# Side-chain changes in a minibinder against initiation factor IF-2

The target is a sequence from actinomycete translation initiation factor IF-2, possibly a single domain of the protein.

Target sequence: MTIRPTAAWRAEAARHADSGTPYTPQLLAATDSVLGAYEAEAADLGGTASDEAVLAAVRRVVLALNDIDAEHGAYCTIEREDLCEYIDTVLSERGVDVVALAARHGMDGDDIAGEWRDW

The binder is a helical miniprotein of 64 residues.

Starting sequence: MSEKWKLRFKIDDELRAFLRKKYKENGLPVRKGPPKSKVAMKKLSKEDQAIIKKFLALLREIFQ

This is the structural model for those sequences.
Amino acid sequence: MTIRPTAAWRAEAARHADSGTPYTPQLLAATDSVLGAYEAEAADLGGTASDEAVLAAVRRVVLALNDIDAEHGAYCTIEREDLCEYIDTVLSERGVDVVALAARHGMDGDDIAGEWRDW
Amino acid sequence: MSEKWKLRFKIDDELRAFLRKKYKENGLPVRKGPPKSKVAMKKLSKEDQAIIKKFLALLREIFQ
Repeated sequence: MTIRPTAAWRAEAARHADSGTPYTPQLLAATDSVLGAYEAEAADLGGTASDEAVLAAVRRVVLALNDIDAEHGAYCTIEREDLCEYIDTVLSERGVDVVALAARHGMDGDDIAGEWRDW
Repeated sequence: MSEKWKLRFKIDDELRAFLRKKYKENGLPVRKGPPKSKVAMKKLSKEDQAIIKKFLALLREIFQ
């Protein structure tokens, strides 16, 4: 199982517990819930999934993360990079060639989340 | 919220604005979310790359 970026964010929140961080328990739980659903979808897809099925799973997780960020305003540069890398890594571990997928669909660089990402 | 986190959000806002401006200037598609730093590095001038690296280095040092 790939380690979620929320593990590092939780550690950061603990280091700054008396000064406040954007990594509230509510943000962390919501992010974990969305990533867990994505992991389950990716596991059910397997390495032979159609491009359409893979991109639909990416779209769903990204739209859910949009909603979380609209409420919490917590996804800045570091979180954006972490989440985008995590989304790709989950697929790569299931045998999806993310670079080739992005290329087939004209997605700039290997940024498959960029089509739908508001953060 | 601590001053450290306020500075982080300010720097993020500035980086977003910079990327949006440079993408417009270069005729690149501007989306609601900013491009990943790696993608921007491939698309923008060496001068702009250096500025992005400064933003990223500053963010890294704030959260050490």

The site on the target spans helices and loops. Pro22, Tyr23, Cys76 and Ile78 offer nonpolar surface, while Glu79, Glu81, Asp108, Asp110, Asp111 and Asp118 supply negative charge, interrupted by Arg80 and Arg117. Every structure and binding outcome here is predicted from a modelled interface, not measured.

Each candidate is built from, and compared with, the best design so far, called the reference. All changes are in the binder.

## p.Pro34Tyr

Pro34, in a binder loop, rests against target Arg80 and hydrogen-bonds through its backbone to target Arg117. The call for p.Pro34Tyr is that predicted binding is flat. Tyrosine keeps both interactions, which may explain the tolerance, and the reference retains proline.

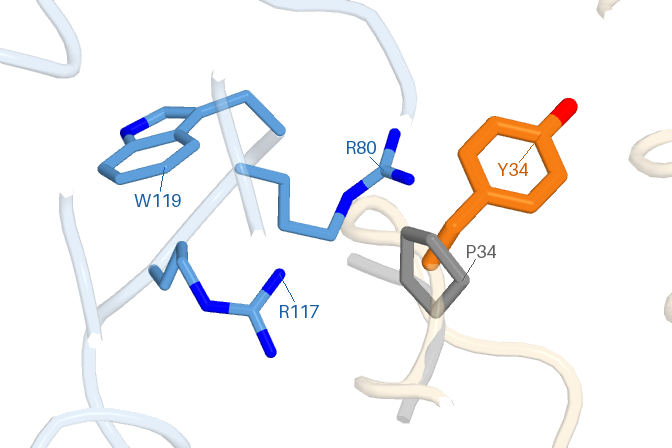
The p.Pro34Tyr change, with the old side chain in gray, the new one in orange, and target Arg80, Arg117 and Trp119 in blue. In every panel, a dashed line is a polar contact in that particular model; the text goes by what most predictions agree on, which may be fewer bonds.

## p.Ser37Ala

Ser37, at the start of the binder's second helix, hydrogen-bonds to target Glu81 through both backbone and side chain. The prediction flags p.Ser37Ala as higher in affinity, and the candidate becomes the reference.

Alanine keeps only the backbone bond, but binder Pro34 now meets target Trp119 and binder Lys36 meets target Glu81. The hydroxyl appears dispensable, and a small, helix-favoring residue may seat the adjoining loop better.

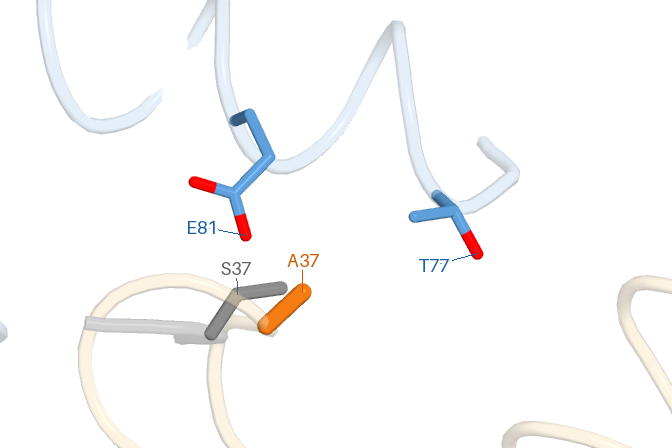
The p.Ser37Ala change beside target Thr77 and Glu81.

## p.Lys36Arg

Binder loop residue Lys36 lies against target Glu81, Cys84 and Asp111 and hydrogen-bonds to the backbone of Asp110. Introduced into the reference, p.Lys36Arg produces a predicted gain in binding and is carried forward.

Arginine preserves those contacts, adds salt bridges to target Glu81 and Asp111, and reaches Arg80 and Arg117. Its broad guanidinium group probably spans the two carboxylates in a way that lysine's single amine cannot.

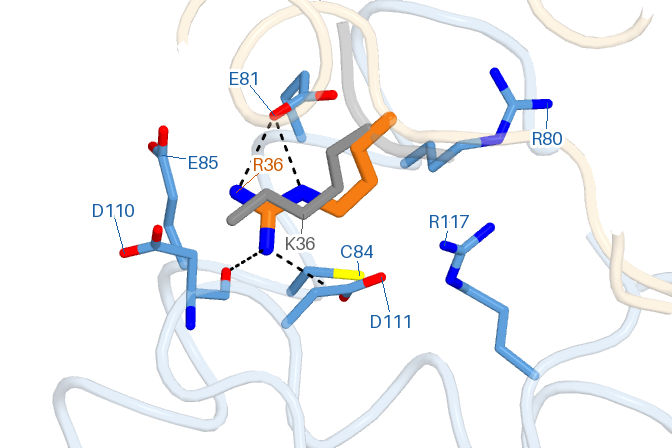
The p.Lys36Arg change among target Arg80, Glu81, Cys84, Asp110, Asp111 and Arg117.

## p.Arg8Tyr

Arg8, in the binder's first helix, forms a salt bridge with target Glu79. The change p.Arg8Tyr is expected to improve binding, and it joins the reference.

Tyrosine hydrogen-bonds to target Glu79 and packs against both it and Cys76, while binder Phe9 gains contact with target Ala74. The likely advantage is a ring that covers surface while still giving the carboxylate a polar partner.

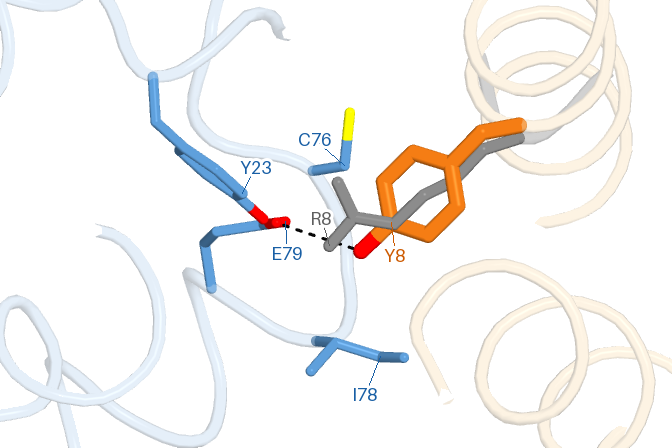
The p.Arg8Tyr change with target Tyr23, Cys76, Ile78 and Glu79.

## p.Lys42Phe

Lys42, in the binder's second helix, lies against target Asp110 and pairs with its charge. For p.Lys42Phe, the computed verdict is little change in binding. Phenylalanine finds no lasting partner, suggesting that this salt bridge contributes little on balance. Lysine stays.

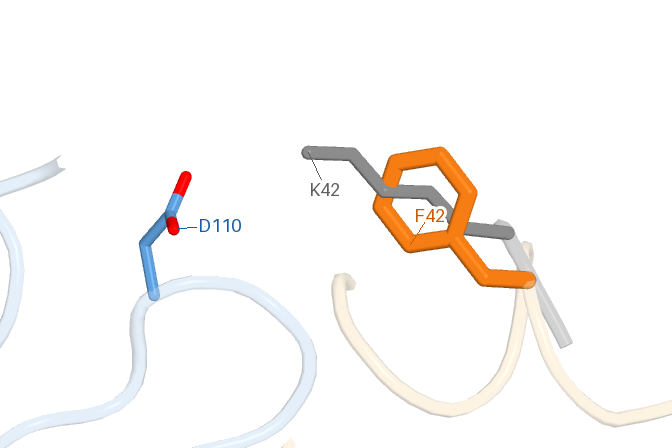
The p.Lys42Phe change near target Asp110.

## p.Arg16Val and p.Lys43Glu

Binder Arg16, in the first helix, sits near the like charge of target Arg80, and binder Lys43, in the second, forms a salt bridge with target Asp108. Together, p.Arg16Val and p.Lys43Glu register a rise in predicted affinity, and both are carried forward.

Val16 only grazes target Thr77 and Arg80, while Glu43 places a negative charge near target Asp108. Relief of repulsion at position 16 may outweigh a cost at position 43, but neither change is tested alone, so neither can take the credit.

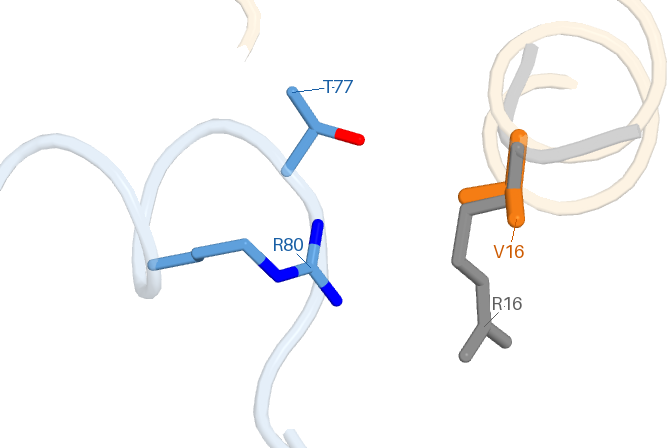
The p.Arg16Val change beside target Thr77 and Arg80.

## p.Phe9Arg

Phe9, in the binder's first helix, covers target Pro22, Ala74 and Cys76. Placed in the reference, p.Phe9Arg produces no net change in modelled binding. Arginine trades that packing for a hydrogen bond to the backbone of target Gly73, and binder Trp5 shifts its contacts. The gains and losses may cancel, and phenylalanine remains.

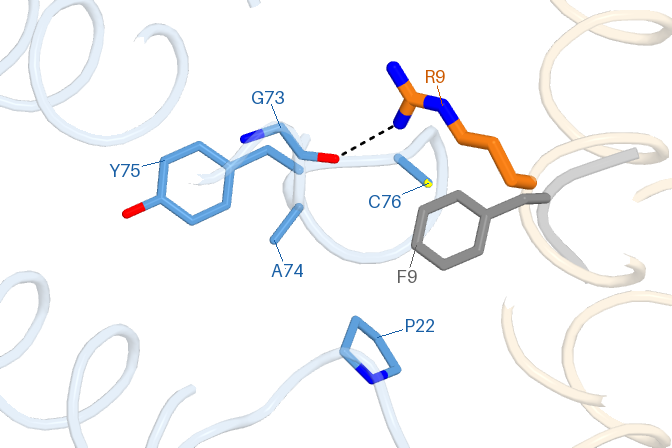
The p.Phe9Arg change with target Pro22, Gly73, Ala74 and Cys76.

## p.Lys32Arg

Binder loop residue Lys32 packs against target Asp118 and forms a salt bridge with it. The change p.Lys32Arg is expected to leave binding as it is. Arginine keeps the bridge and exchanges the packing for a hydrogen bond to the backbone of target Trp116, apparently an even trade. It is not adopted.

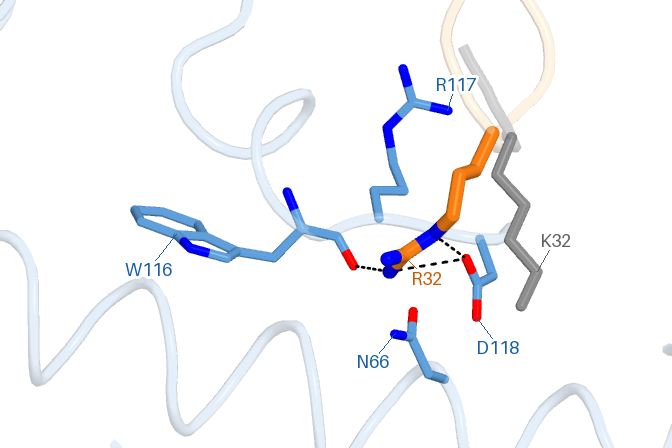
The p.Lys32Arg change near target Trp116, Arg117 and Asp118.

## p.Gln64Ala

The binder's terminal Gln64 hydrogen-bonds through its backbone to target Arg15. The call for p.Gln64Ala is essentially level predicted binding. Alanine holds no persistent contact, so the bond at this chain end is probably worth little. The reference is unchanged.

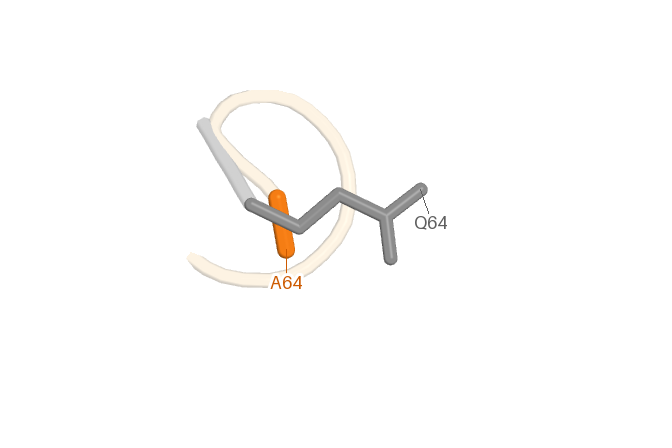
The p.Gln64Ala change, with no target residue close enough to draw.

## p.Ala50Glu

Ala50, in the binder's third helix, has no regular contact with the target. With p.Ala50Glu, computed affinity registers as flat. Glutamate also finds no partner, the likely reason for the indifference, and alanine stays.

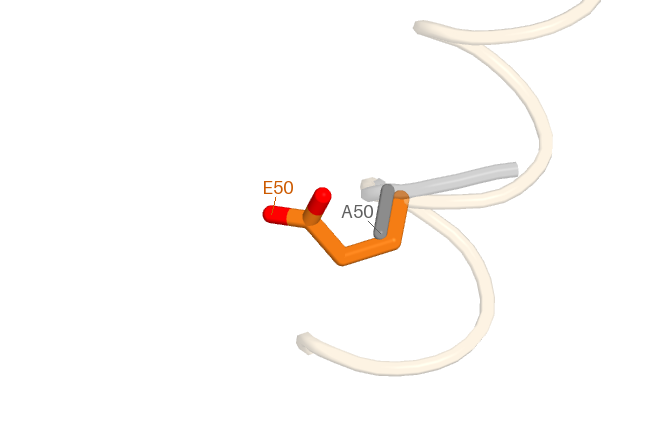
The p.Ala50Glu change, with no target residue within drawing range.

## p.Lys32Tyr

The reference still pairs its loop residue Lys32 with target Asp118. Introducing p.Lys32Tyr produces no appreciable shift in predicted binding. Tyrosine lies against Asp118 without a salt bridge, and binder Gly33 loses its backbone bond to target Arg117. Since lysine, arginine and tyrosine fare alike, charge seems optional here. Lysine is retained.

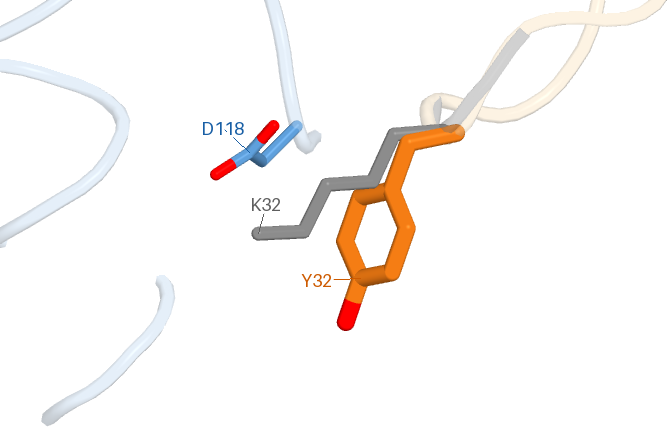
The p.Lys32Tyr change beside target Asp118.

## p.Lys4Ile

Lys4, in the binder's first helix, forms a salt bridge with target Glu12. The change p.Lys4Ile is expected to leave binding much the same. Isoleucine does not engage the target, and the lost ion pair may have been weak, as those exposed to water often are. The change is set aside.

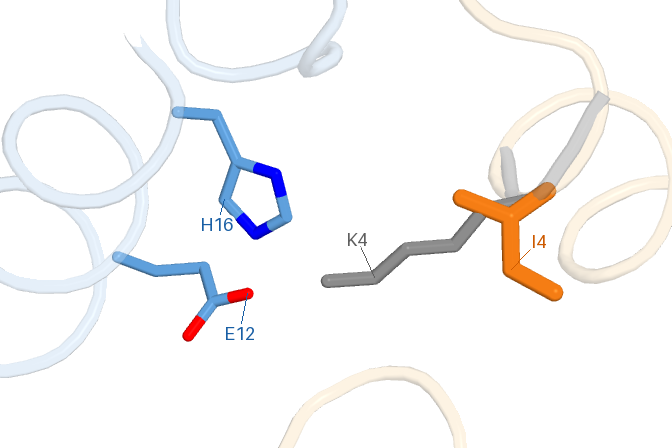
The p.Lys4Ile change near target Glu12 and His16.

## p.Arg31His

Binder loop residue Arg31 rests on target Gly114 and hydrogen-bonds to its backbone. The modelled verdict on p.Arg31His is that binding holds steady. Histidine loses the bond but keeps the packing, which may be sufficient. Arginine remains.

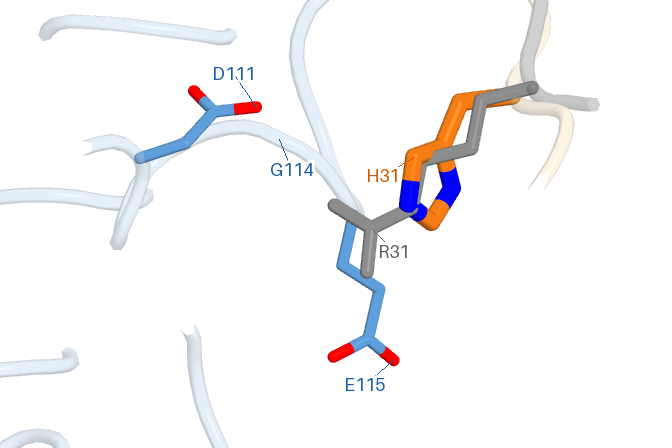
The p.Arg31His change with target Asp111, Gly114 and Glu115.

## p.Lys38Ser and p.Phe63Ala

Binder Lys38, in the second helix, forms a salt bridge with target Asp110 and bonds through its backbone to Glu81. Binder Phe63, in the third helix, contacts target Trp9, Glu12 and Tyr23. Predicted affinity for p.Lys38Ser with p.Phe63Ala reads about level, and neither is kept.

Ser38 loses the bridge but adds a side-chain hydrogen bond to target Glu81, while Ala63 merely brushes target Glu12. Either the lost contacts matter little or the new bond compensates for them.

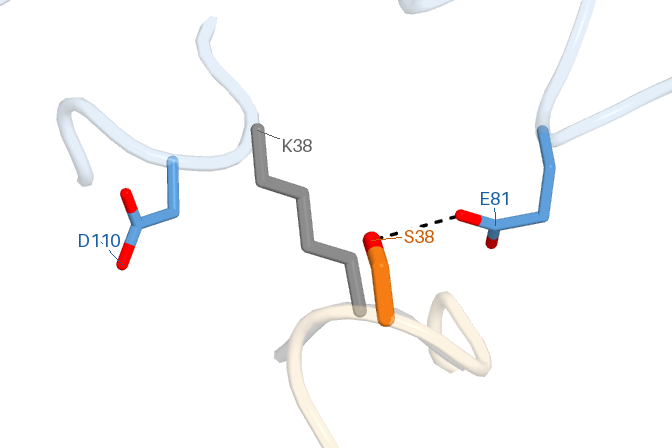
The p.Lys38Ser change beside target Glu81 and Asp110.

## p.Val39Lys

Val39, in the binder's second helix, touches target Asp110. Introduced into the reference, p.Val39Lys produces no net change in computed binding.

Lysine reaches target Asp108, Asp110 and Asp111 and forms a salt bridge with Asp108, but binder Lys38 and Lys42 each lose one. The lysines may be competing for the same carboxylates. Valine stays.

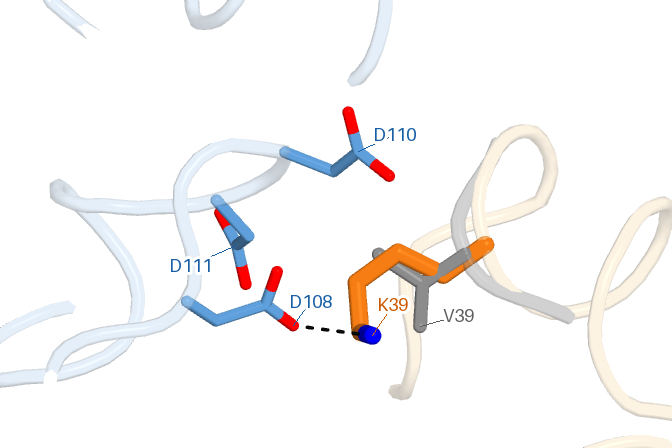
The p.Val39Lys change among target Asp108, Asp110 and Asp111.

## p.Arg36Pro and p.Arg60Glu

Binder loop residue Arg36 bridges target Glu81 and Asp111 and also contacts Arg80, Cys84, Asp110 and Arg117. Binder Arg60, in the third helix, leans on target Ile78. Together, p.Arg36Pro and p.Arg60Glu are expected to weaken binding, so the reference stands.

Pro36 retains only packing against target Asp111, whereas Glu60 still meets target Ile78. Loss of the Arg36 network is the likelier cause, although the charge reversal at position 60 may contribute.

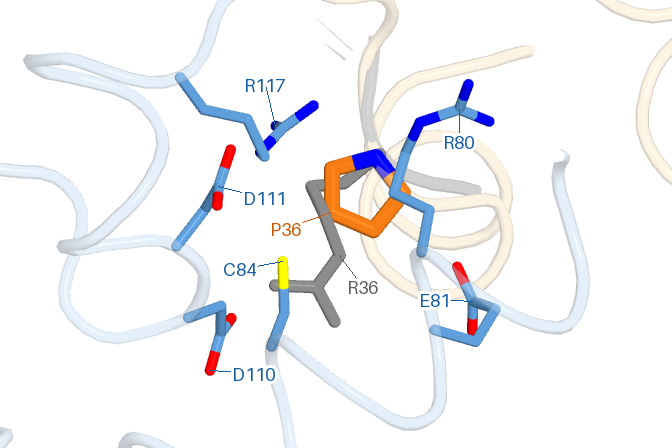
The p.Arg36Pro change with target Arg80, Glu81, Cys84, Asp110, Asp111 and Arg117.

## p.Arg36Ile and p.Phe63Met

Binder Arg36 links target Glu81 and Asp111 from the loop, and binder Phe63 lies against target Trp9, Glu12 and Tyr23 from the third helix. For p.Arg36Ile with p.Phe63Met, the prediction flags a large fall in affinity, and neither is kept.

Ile36 contacts target Thr77 and Glu81 without salt bridges, and Met63 settles against target Tyr23 and Ile78. A branched hydrocarbon cannot pair with carboxylates, and alanine at position 63 was tolerated in another pairing, so suspicion falls mainly on position 36. The two effects are not separated, however.

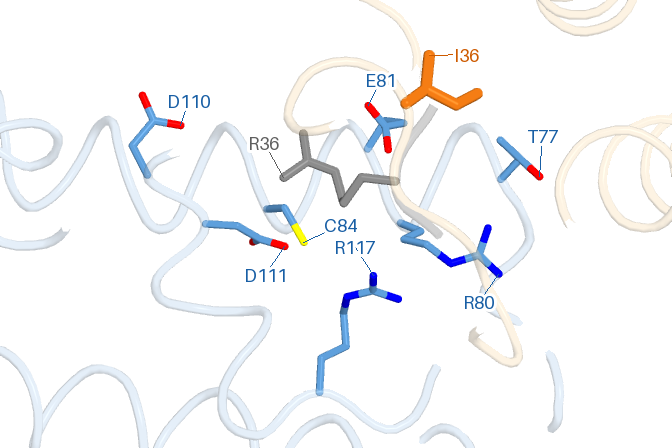
The p.Arg36Ile change with target Thr77, Arg80, Glu81, Cys84 and Asp111.

## p.Lys42Arg

In the current reference, Lys42 of the second helix forms salt bridges with target Asp108 and Asp110. The call for p.Lys42Arg is that predicted binding is flat. Arginine makes the same bridges and seems to add nothing, so lysine remains.

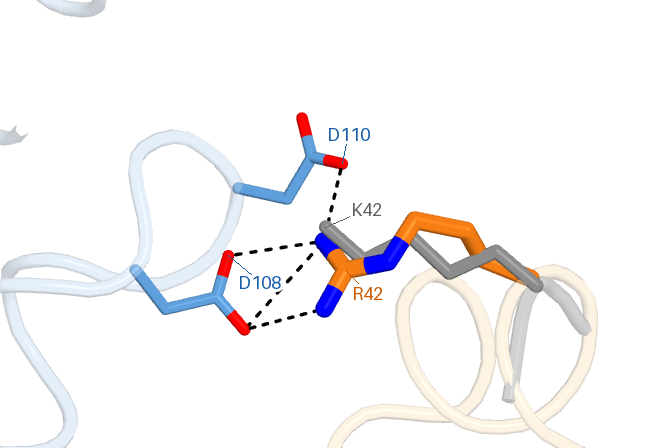
The p.Lys42Arg change beside target Asp108 and Asp110.

## p.Ser2Asn

Ser2, in the binder's opening loop, only skims target Gly20. With p.Ser2Asn, modelled affinity registers about the same. Asparagine brushes target His16 and Gly20, probably too lightly to matter, and is not adopted.

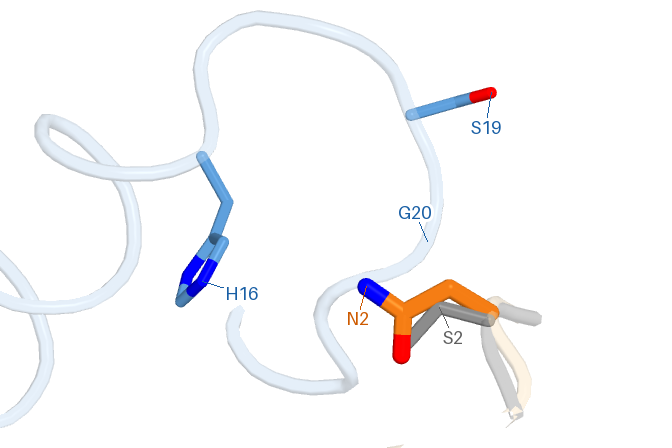
The p.Ser2Asn change near target His16, Ser19 and Gly20.

## The resulting design and what the target favors

The best design of the series carries p.Arg8Tyr, p.Arg16Val, p.Lys36Arg, p.Ser37Ala and p.Lys43Glu. It is predicted to bind far better than the start, and its interface is modelled with confidence.

Final sequence: MSEKWKLYFKIDDELVAFLRKKYKENGLPVRKGPPRAKVAMKELSKEDQAIIKKFLALLREIFQ

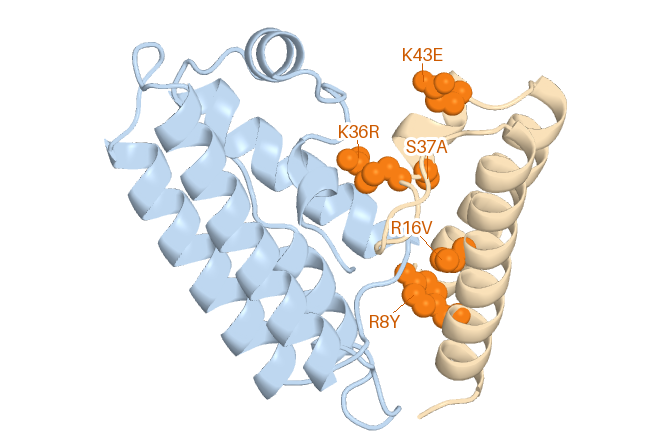
The whole final complex, with the target in pale blue, the binder in pale orange, and side chains that differ from the start as orange spheres.

The predictions favor arginine at binder position 36, where it joins target Glu81 and Asp111, followed by a small alanine at 37. At position 8 they favor tyrosine, which combines packing near target Cys76 with a hydrogen bond to Glu79. Neutral valine at 16, facing target Arg80, is favored together with glutamate at 43, although their separate contributions are unknown.

The modelled interface also includes binder Trp5 against target Pro22 and Tyr23, and binder Asp12 bonded to target Thr77. Neither is varied, so their requirements remain untested. Binder positions 2, 4, 9, 31, 32, 34, 39, 42, 50 and 64 tolerate the replacements tried without clear benefit.

Although the site is acidic, the predictions do not reward every salt bridge, and another lysine beside target Asp108 and Asp110 brings no gain. What they chiefly argue against, on the evidence of paired changes, is replacing binder Arg36 with a nonpolar residue that cannot engage both carboxylates.